Target, an EfeO-type cupredoxin-like domain-containing protein (the sequence may be one domain of it): MVKRALAIAGLALSLTMTQALLAASAWAETPTFTLTFKEDGTFEPQRLEVPAGRFKINLINESKVPVEFESLPLRKEKVLGPGLSSFLVFKISKPGEYPFFDDFHQSVKGTLVVKPAQ
Starting binder, a nanobody, with both chains numbered sequentially as shown: EVQLVESGGGVVQPGGSLRLSCAASGSSFIFTRMAWYRQAPGKQRELVALIASDGFTYSADSVKGRFTISRVNAKDTVYLQMNSLRPEDTALYYCYMKRRVDVRSYDYWGQGTLVTVSS

Folding the sequences together gives this model.
Amino acid sequence: MVKRALAIAGLALSLTMTQALLAASAWAETPTFTLTFKEDGTFEPQRLEVPAGRFKINLINESKVPVEFESLPLRKEKVLGPGLSSFLVFKISKPGEYPFFDDFHQSVKGTLVVKPAQ
Amino acid sequence: EVQLVESGGGVVQPGGSLRLSCAASGSSFIFTRMAWYRQAPGKQRELVALIASDGFTYSADSVKGRFTISRVNAKDTVYLQMNSLRPEDTALYYCYMKRRVDVRSYDYWGQGTLVTVSS
Repeated sequence: MVKRALAIAGLALSLTMTQALLAASAWAETPTFTLTFKEDGTFEPQRLEVPAGRFKINLINESKVPVEFESLPLRKEKVLGPGLSSFLVFKISKPGEYPFFDDFHQSVKGTLVVKPAQ
Repeated sequence: EVQLVESGGGVVQPGGSLRLSCAASGSSFIFTRMAWYRQAPGKQRELVALIASDGFTYSADSVKGRFTISRVNAKDTVYLQMNSLRPEDTALYYCYMKRRVDVRSYDYWGQGTLVTVSS
């Protein structure tokens, strides 16, 4: 192989590695958000903004009692024991505001704000 | 309409055991959560144990290790196994169901079954 052929192969390898890195980044791009249930019976944030499409919400129970993420229009429910963490994966194509609450602390309301994708 | 029928309450000596049953009846069920609550005289109703639709269970600290909630979905029945009973467990025990139908949620309560732990 002549040095010019190696230089051309080097450029092709650089472009291929760049494309592979972009593809790997796409595979790792599930947007992830956090919802924390606090000791005082509230949760944070009360308005959680997310993109339309596939995303994940980590659920953290910092309290000493059971808590719940519940959304009736999304048909999602997850109960968490004291001090535990879990997650939910969502697939929501339609932007809008989707109410959620903790059924163990019903006076505090939350909103999942689904924004148009990108 | 959903109805909850509790059974298995009674009088037992300290250290004894009881098993409460709660049978749910109705035309069609989509389970989300079932639980046992209790109310002692002069006290507020309190959560004793719950079982979520995904099988997650929780028991209050006052009964942890002594009471076990379980469910047999084929019978639409939830159980509370109560071991090592103490006088402070004396209460009216209520079955609770949170039922989801489409985008609606409904709460159902039984009439209660009395557990007396005689000292």

Structures and changes in binding alike were predicted by computation, not measured.

## Mutant 1: p.Tyr58His

The predicted effect of p.Tyr58His on binding was neutral. Residue 58 sits in the binder's CDR2, where Tyr58 packed against the target's Pro66 and Pro82. His58 packed against the same two prolines. Both side chains are flat and aromatic, which probably explains why one could stand in for the other. The starting design remained the parent.

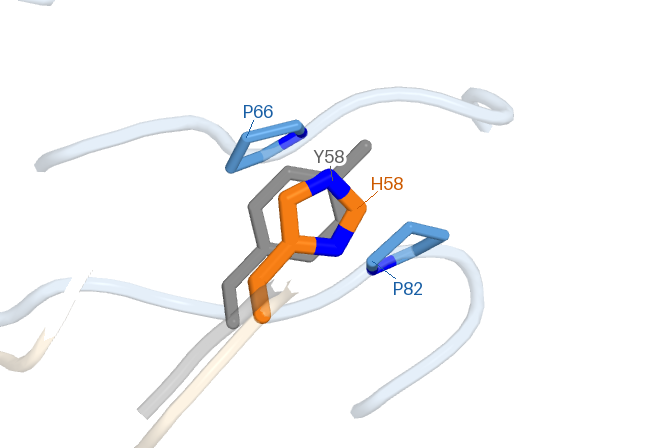
Close-up of p.Tyr58His with the target's Pro66 and Pro82; the old side chain is gray, the new one orange and the target's residues blue. The close-ups each come from a single predicted structure, whose polar contacts are dashed; some don't hold up in repeat predictions, and the text doesn't count them.

## Mutant 2: p.Asp102Val

As long as p.Asp102Val was included, the binder was predicted to underperform the parent, by a plain margin. In the parent, Asp102 in CDR3 formed a salt bridge with the target's Arg75. Valine has no charge to offer that arginine, and losing the pairing is a likely reason for the drop. The model did not settle on a reliable placement for the mutant, so its new contacts are unknown. The change was dropped.

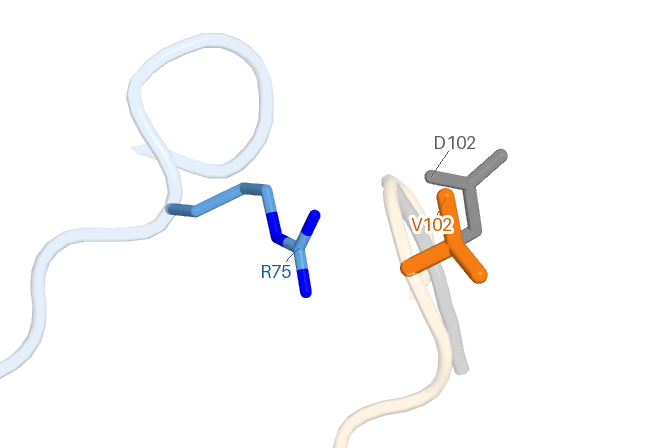
Close-up of p.Asp102Val with the target's Arg75.

## Mutant 3: p.Arg33Ser

Tagged p.Arg33Ser, the binder was now predicted to bind the target far less readily. Arg33, in CDR1, had made salt bridges with the target's Glu68 and Asp103 and lain against Asp103 and Phe104. Serine is short and uncharged, so it could probably replace neither the charge pairing nor the packing. No trustworthy pose came out for this mutant, and Arg33 stayed in the parent.

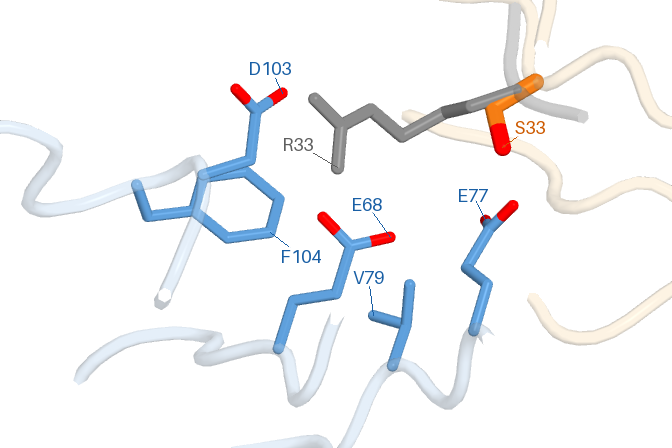
Close-up of p.Arg33Ser, laid onto the earlier design's pose, with the target's Glu68, Glu77, Val79, Asp103 and Phe104.

## Mutant 4: p.Tyr58His/p.Arg100Trp/p.Val103Thr

For the variant p.Tyr58His/p.Arg100Trp/p.Val103Thr, predicted affinity increased greatly relative to the parent. His58 again packed on the target's Pro66 and Pro82. In CDR3, Arg100 had packed on the target's Arg75 and formed a salt bridge with Glu77; Trp100 instead packed on Glu70 and Glu77 and hydrogen-bonded to Glu70. Val103 had touched Pro73, and Thr103 reached both Pro73 and Arg75.

Since p.Tyr58His had been neutral alone, the gain probably involved the two CDR3 changes, though nothing here separates them. Removing an arginine from beside the target's Arg75 may have eased a repulsion. All three changes were carried into the new parent.

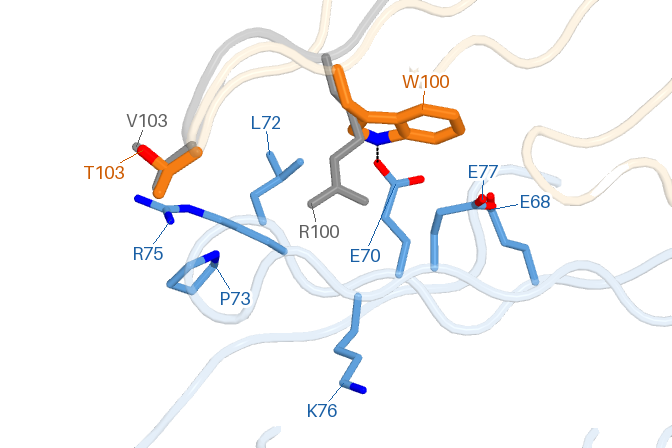
Close-up of p.Arg100Trp and p.Val103Thr with the target's Glu68, Glu70, Leu72, Pro73, Arg75, Lys76 and Glu77.

## Mutant 5: p.Ser105Arg

With p.Ser105Arg, binding was predicted to improve plainly. Ser105, in CDR3, had made only slight contact with the target's Glu70 and Leu72. Arg105 formed salt bridges with Glu70 and Asp103 and packed on Leu72. A long, positive side chain suits a spot flanked by two acids, which likely accounts for the gain.

Neighbors shifted too. The binder's Thr32 gained a hydrogen bond to Glu77 and packed on it, and Lys98 gained a salt bridge with Glu68 but no longer packed on Asp103. Ser53 lost its hydrogen bond to Glu77, and Trp100 its hydrogen bond to Glu70. Arg105 joined the parent.

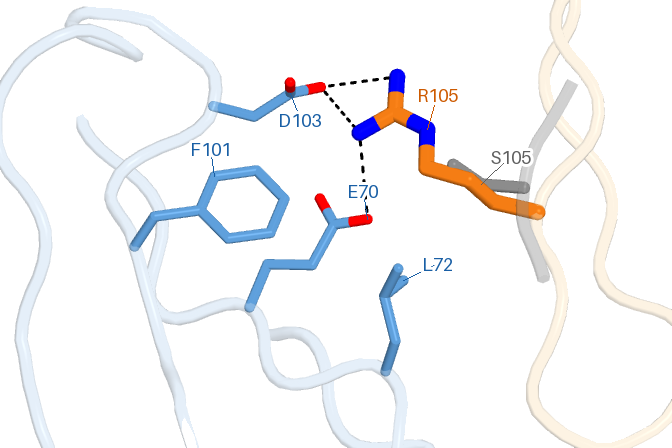
Close-up of p.Ser105Arg with the target's Glu70, Leu72, Phe101 and Asp103.

## Mutant 6: p.Arg105Gln

The predicted effect of p.Arg105Gln on binding was strongly detrimental. Arg105 had held the target's Glu70 and Asp103 through salt bridges while resting on Leu72. Glutamine is polar but neutral, so it could not form those charge pairs, and that is the likeliest reason for the loss. The mutant had no dependable pose from which to read new contacts. Arg105 was kept.

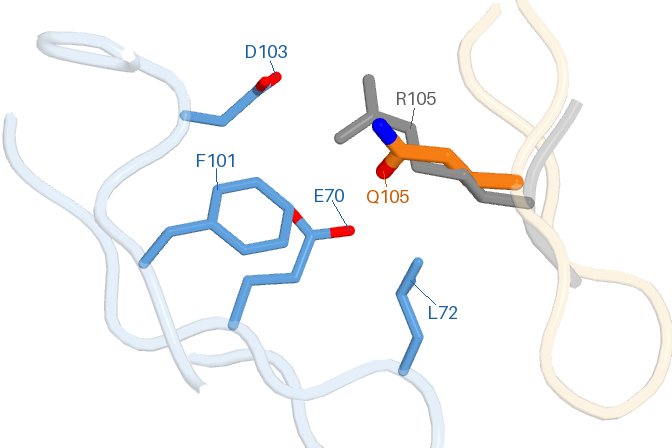
Close-up of p.Arg105Gln with the target's Glu70, Leu72, Phe101 and Asp103.

## Mutant 7: p.Thr32Lys

As long as p.Thr32Lys was included, the binder was predicted to outbind the parent, again plainly. Thr32, in CDR1, had packed on the target's Glu77 and hydrogen-bonded to it. Lys32 kept the packing but not the hydrogen bond. Placing a positive charge beside an acid probably helped, although no salt bridge was modelled there.

Elsewhere, the binder's Phe56 came to pack on the target's Leu84 and Lys98 on Glu70, and Trp100 exchanged its hydrogen bond to Glu77 for one to Glu70. Thr103 lost its packing on Pro73 and Arg75. Lys32 was carried forward.

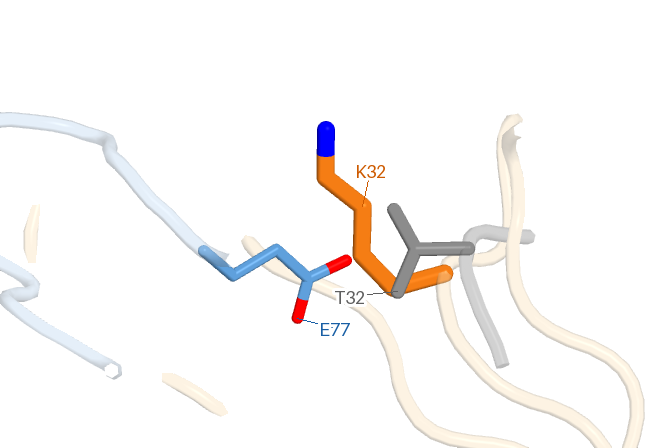
Close-up of p.Thr32Lys with the target's Glu77.

## Mutant 8: p.Arg33Tyr

Tagged p.Arg33Tyr, the binder was now predicted to bind the target far less readily. In the parent, Arg33 bridged to the target's Glu68 and Asp103 and packed on Phe104. Tyrosine could in principle stack on a phenylalanine, but it carries no positive charge for the two acids, a probable cause of the loss. The model gave no reliable pose, and the parent was unchanged.

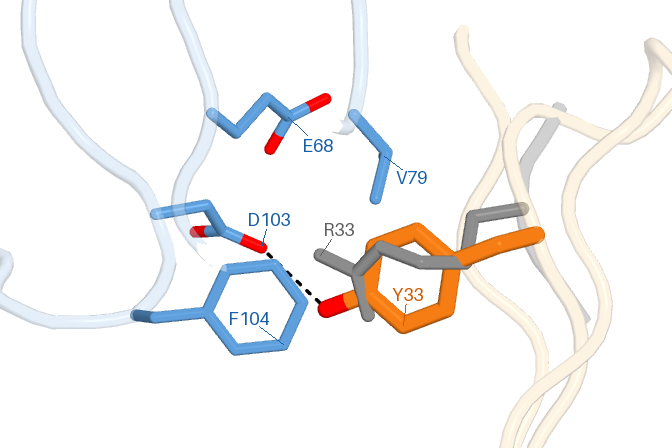
Close-up of p.Arg33Tyr with the target's Glu68, Val79, Asp103 and Phe104.

## Mutant 9: p.Arg99Gln/p.Trp100Thr/p.Arg105Ser

For the variant p.Arg99Gln/p.Trp100Thr/p.Arg105Ser, predicted affinity decreased greatly relative to the parent. Residue 99 had no steady contact with the target before or after. Trp100 had hydrogen-bonded to the target's Glu70 and spread over Glu70, Leu72, Arg75, Lys76 and Glu77; Thr100 only grazed Glu70, Leu72 and Glu77. Ser105 lost the salt bridges of Arg105 to Glu70 and Asp103.

Contacts from the binder's Lys32, Phe56 and Lys98 also thinned. Losing a broad aromatic surface and a charge together probably hurt, but their shares cannot be divided. None of the changes was kept.

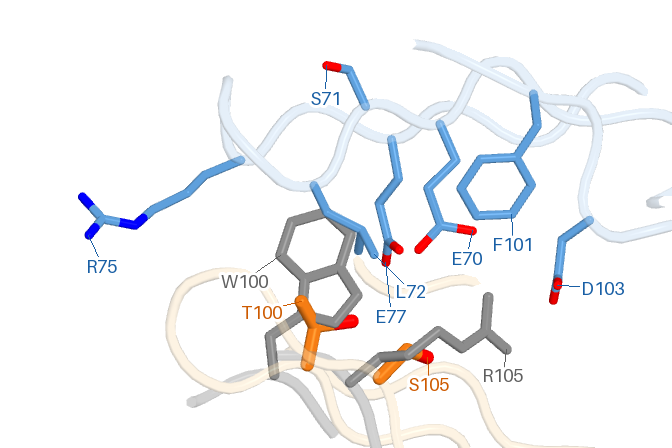
Close-up of p.Trp100Thr and p.Arg105Ser with the target's Glu70, Ser71, Leu72, Arg75, Glu77, Phe101 and Asp103.

## Mutant 10: p.Lys32Ser/p.Trp100Thr/p.Asp102Gly

With p.Lys32Ser/p.Trp100Thr/p.Asp102Gly, binding was predicted to weaken greatly. Ser32 no longer held the target's Glu77. Thr100 again kept only faint contact with Glu70, Leu72 and Glu77. In the parent, residue 102 reached the target's Arg75 through a backbone hydrogen bond, and Gly102 made little more than a passing touch there.

Phe56 lost Leu84 and Lys98 lost its packing on Glu70. All three new side chains are smaller, so lost contact surface is a reasonable explanation, with no single change to blame. The parent stood.

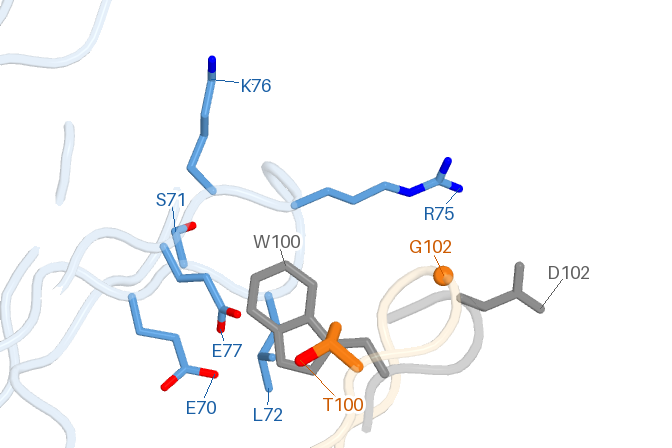
Close-up of p.Trp100Thr and p.Asp102Gly with the target's Glu70, Ser71, Leu72, Arg75, Lys76 and Glu77.

## Mutant 11: p.Lys32Thr/p.Tyr96Arg/p.Lys98Arg

The predicted effect of p.Lys32Thr/p.Tyr96Arg/p.Lys98Arg on binding was strongly detrimental. Lys32 had packed on the target's Glu77, and Tyr96 had made slight contact with Asp103. Lys98 had been the busiest charge in CDR3, with salt bridges to Glu68, Glu70, Glu77 and Asp103.

Arginine at 98 preserves the charge but is bulkier, which may have suited a crowded spot poorly. The pose was unreliable and the changes came together, so the cause stays open. All three were dropped.

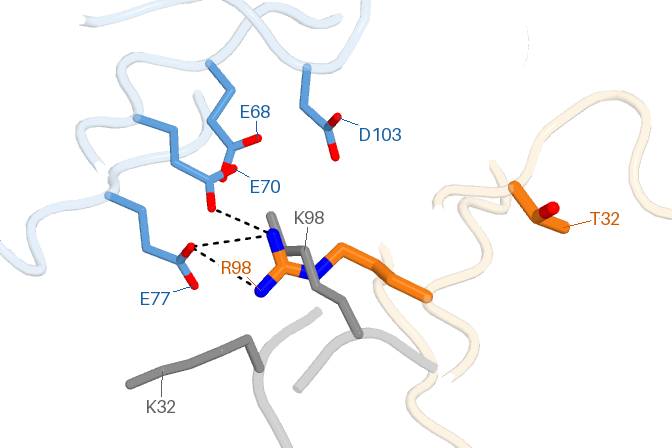
Close-up of p.Lys98Arg and p.Lys32Thr with the target's Glu68, Glu70, Glu77 and Asp103.

## Mutant 12: p.Asp102His

As long as p.Asp102His was included, the binder was predicted to track the parent closely. The parent's Asp102 touched the target's Arg75 through a backbone hydrogen bond, and His102 made the same one. Because that contact does not use the side chain, the swap was probably easy to absorb. In the starting design, by contrast, the Asp102 side chain itself had paired with Arg75. Asp102 was retained.

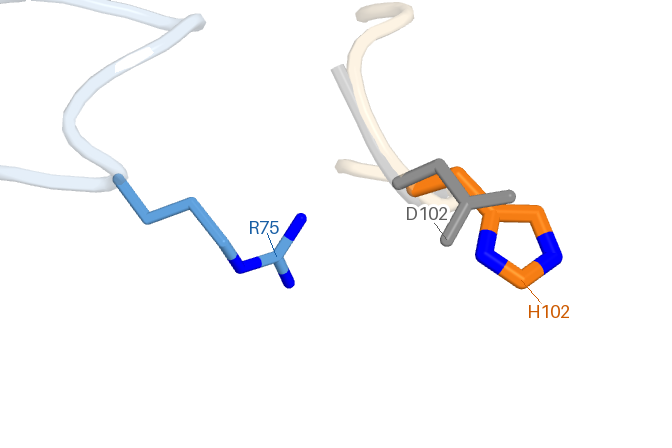
Close-up of p.Asp102His with the target's Arg75.

## Mutant 13: p.Asp54Tyr/p.Phe56Val/p.Lys98Arg

Tagged p.Asp54Tyr/p.Phe56Val/p.Lys98Arg, the binder was now predicted to bind the target far less readily. In CDR2, Asp54 had formed a salt bridge with the target's Lys78, while Phe56 had packed on Val79, Leu80, Gly81 and Leu84. Lys98 had paired with four acids.

The mutant gave up a negative charge facing a lysine and an aromatic ring lying on a greasy patch, and both losses plausibly mattered. Without a confident pose, their weights are unknown. The parent was retained.

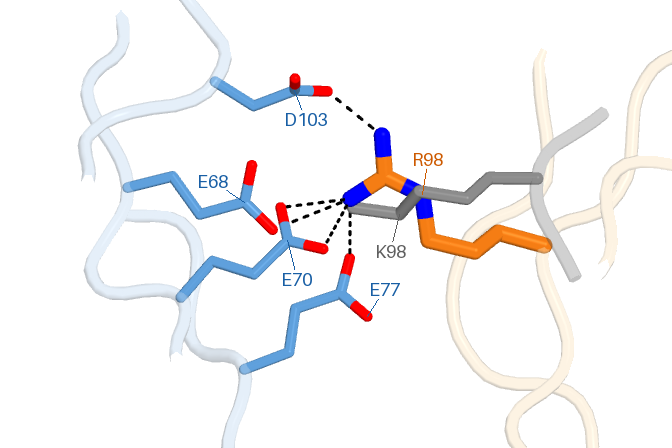
Close-up of p.Lys98Arg with the target's Glu68, Glu70, Glu77 and Asp103.

## Mutant 14: p.Arg33Lys

For the variant p.Arg33Lys, predicted affinity decreased greatly relative to the parent. Lys33 still formed salt bridges with the target's Glu68 and Asp103, but it no longer packed on Phe104. Charge alone was therefore probably not enough at this position.

Other contacts moved as well. Trp100 exchanged its hydrogen bond to Glu70 for one to Glu77, and Thr103 gained packing on Arg75, while Lys32 lost Glu77 and Phe56 lost Leu84. Arg33 was kept.

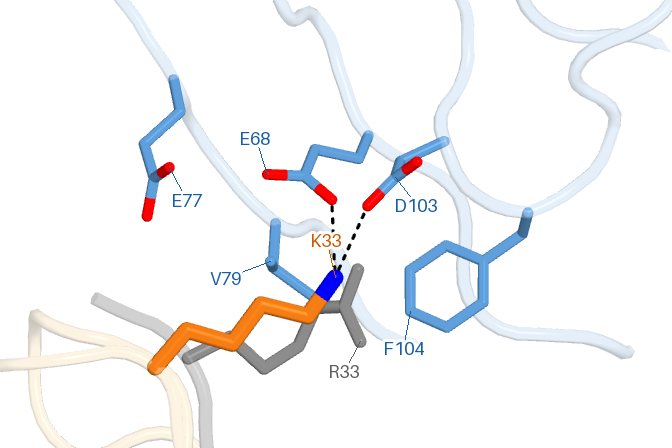
Close-up of p.Arg33Lys with the target's Glu68, Glu77, Val79, Asp103 and Phe104.

## Mutant 15: p.Asp54Leu

With p.Asp54Leu, binding was predicted to weaken greatly. This single change removed the salt bridge between the binder's Asp54 and the target's Lys78. Leucine offers that lysine no opposite charge, the simplest explanation for the loss. No dependable pose showed what Leu54 touched instead. The parent kept Asp54.

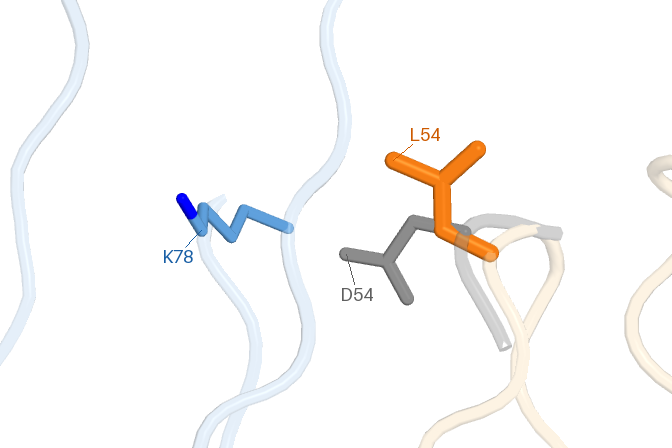
Close-up of p.Asp54Leu with the target's Lys78.

## Mutant 16: p.Lys32Thr/p.His58Tyr/p.Trp100Ser

The predicted effect of p.Lys32Thr/p.His58Tyr/p.Trp100Ser on binding was strongly detrimental. Tyr58 packed on the target's Pro66 and Pro82 just as His58 had. Thr32 had no steady contact, and Ser100 kept only a faint touch on Glu70 and Leu72. Asp102 returned to a salt bridge with Arg75 in place of its backbone hydrogen bond, and Phe56 lost Leu84.

The damage more likely came from positions 32 and 100, where contact was lost, than from 58, but the two were not separated. The parent was unchanged.

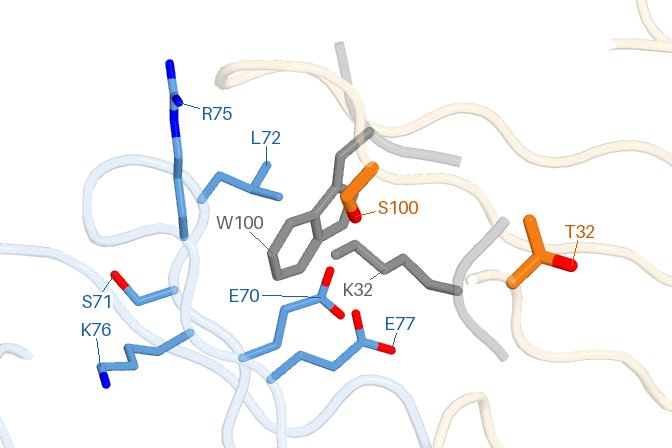
Close-up of p.Trp100Ser and p.Lys32Thr with the target's Glu70, Ser71, Leu72, Arg75, Lys76 and Glu77.

## Mutant 17: p.Ala52Ile

As long as p.Ala52Ile was included, the binder was predicted to underperform the parent by a wide margin. Ala52, in CDR2, had packed on the target's Val79, and Ile52 did too. The losses lay nearby: Asp54 gave up its salt bridge with Lys78, and Phe56 gave up Leu80 and Leu84.

The larger side chain probably disturbed the fit around it. New contacts from Asp102 and Thr103 to Arg75 did not compensate in the prediction. Ala52 stayed.

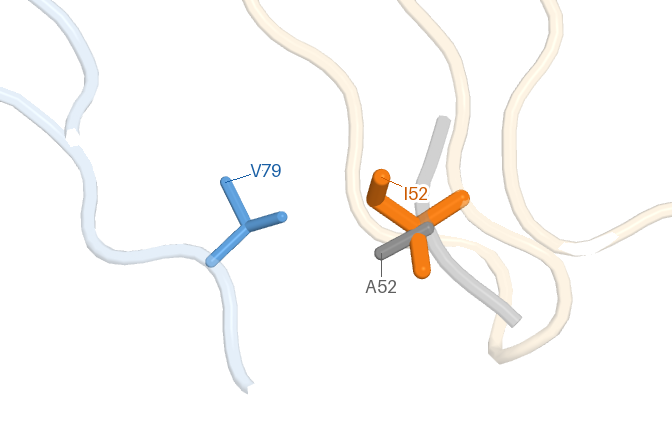
Close-up of p.Ala52Ile with the target's Val79.

## Mutant 18: p.Arg33Met/p.Ser53Tyr/p.Trp100Arg

Tagged p.Arg33Met/p.Ser53Tyr/p.Trp100Arg, the binder was now predicted to bind the target far less readily. Met33 could not pair with the target's Glu68 and Asp103 as Arg33 had. Ser53 had made only marginal contact with Glu77. Arg100 replaced the tryptophan that had covered Glu70, Leu72, Arg75, Lys76 and Glu77.

Losing the charge at 33 is a likely contributor, but the pose was unreliable and the three effects remain tangled. None was carried forward.

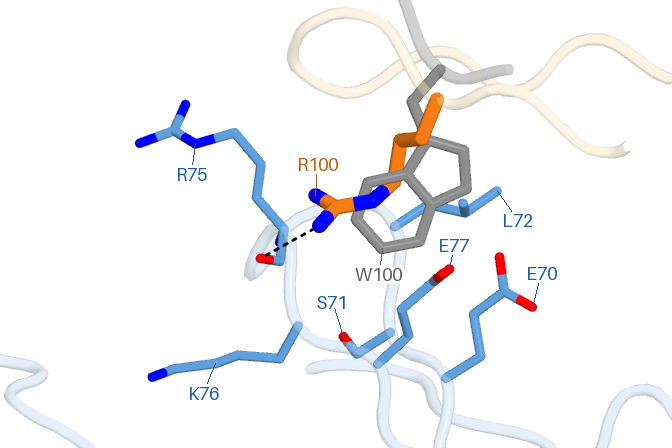
Close-up of p.Trp100Arg with the target's Glu70, Ser71, Leu72, Arg75, Lys76 and Glu77.

## Mutant 19: p.Arg33Asp

For the variant p.Arg33Asp, predicted affinity decreased greatly relative to the parent. Arg33 had bridged to the target's Glu68 and Asp103 and packed on Phe104. Aspartate reverses the charge, so repulsion from those two acids probably replaced attraction. The model found no reliable pose, and the parent stood.

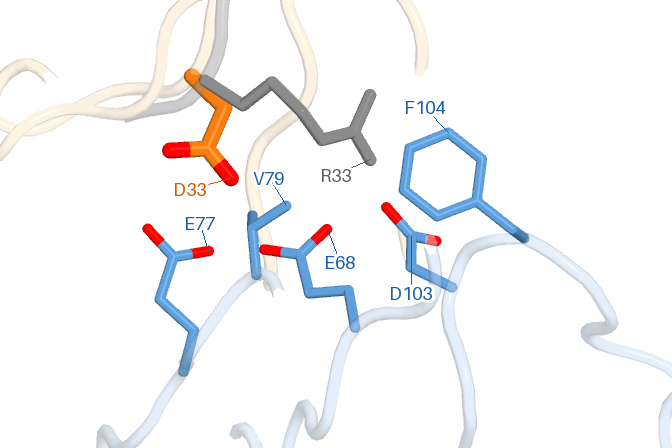
Close-up of p.Arg33Asp, laid onto the earlier design's pose, with the target's Glu68, Glu77, Val79, Asp103 and Phe104.

## Final design

The best design was the parent set by mutant 7, carrying p.Thr32Lys/p.Tyr58His/p.Arg100Trp/p.Val103Thr/p.Ser105Arg. It was predicted to bind far better than the starting nanobody.

Final binder: EVQLVESGGGVVQPGGSLRLSCAASGSSFIFKRMAWYRQAPGKQRELVALIASDGFTHSADSVKGRFTISRVNAKDTVYLQMNSLRPEDTALYYCYMKRWVDTRRYDYWGQGTLVTVSS

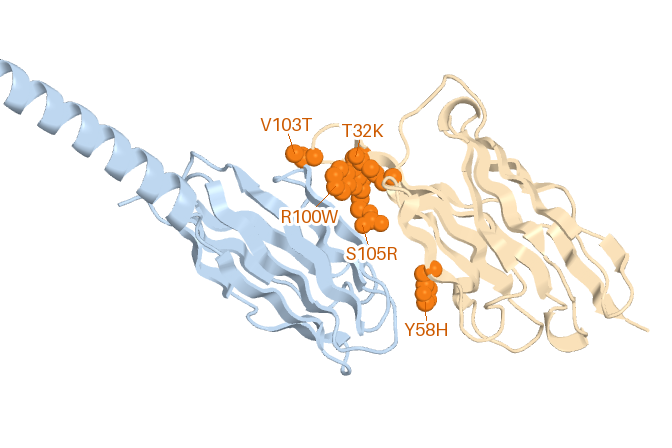
The whole final complex, with the target pale blue, the binder pale orange and the side chains that differ from the start shown as orange spheres.

## What this target wants from a binder

The predictions favor positive charge against the target's acidic group of Glu68, Glu70, Glu77 and Asp103. Arg33 was the most thoroughly tested position: serine, tyrosine, lysine and aspartate each lost heavily alone, so it seems to need both a positive charge and contact with Phe104. Position 105 favored arginine over serine and glutamine. Lysine at 32 improved on threonine. Lys98 is best left alone, though arginine there was tried only alongside other changes.

Position 100 appears to want a broad aromatic side chain. Tryptophan arrived in a much improved mutant, and every mutant replacing it fell, but always in company, so its own share is unproven.

In CDR2, the predictions favor a negative charge at 54 for the target's Lys78 and a small residue at 52 beside Val79. Phe56 appears to suit the patch around Val79, Leu80 and Leu84, though it was never tested alone. Position 58 accepted tyrosine or histidine against Pro66 and Pro82.

Position 102 depended on context: valine hurt the starting design, while histidine was tolerated later, when the contact with Arg75 ran through the backbone. The main things to avoid are neutral or negative side chains facing the acids, loss of the charge facing Lys78, and extra bulk at 52.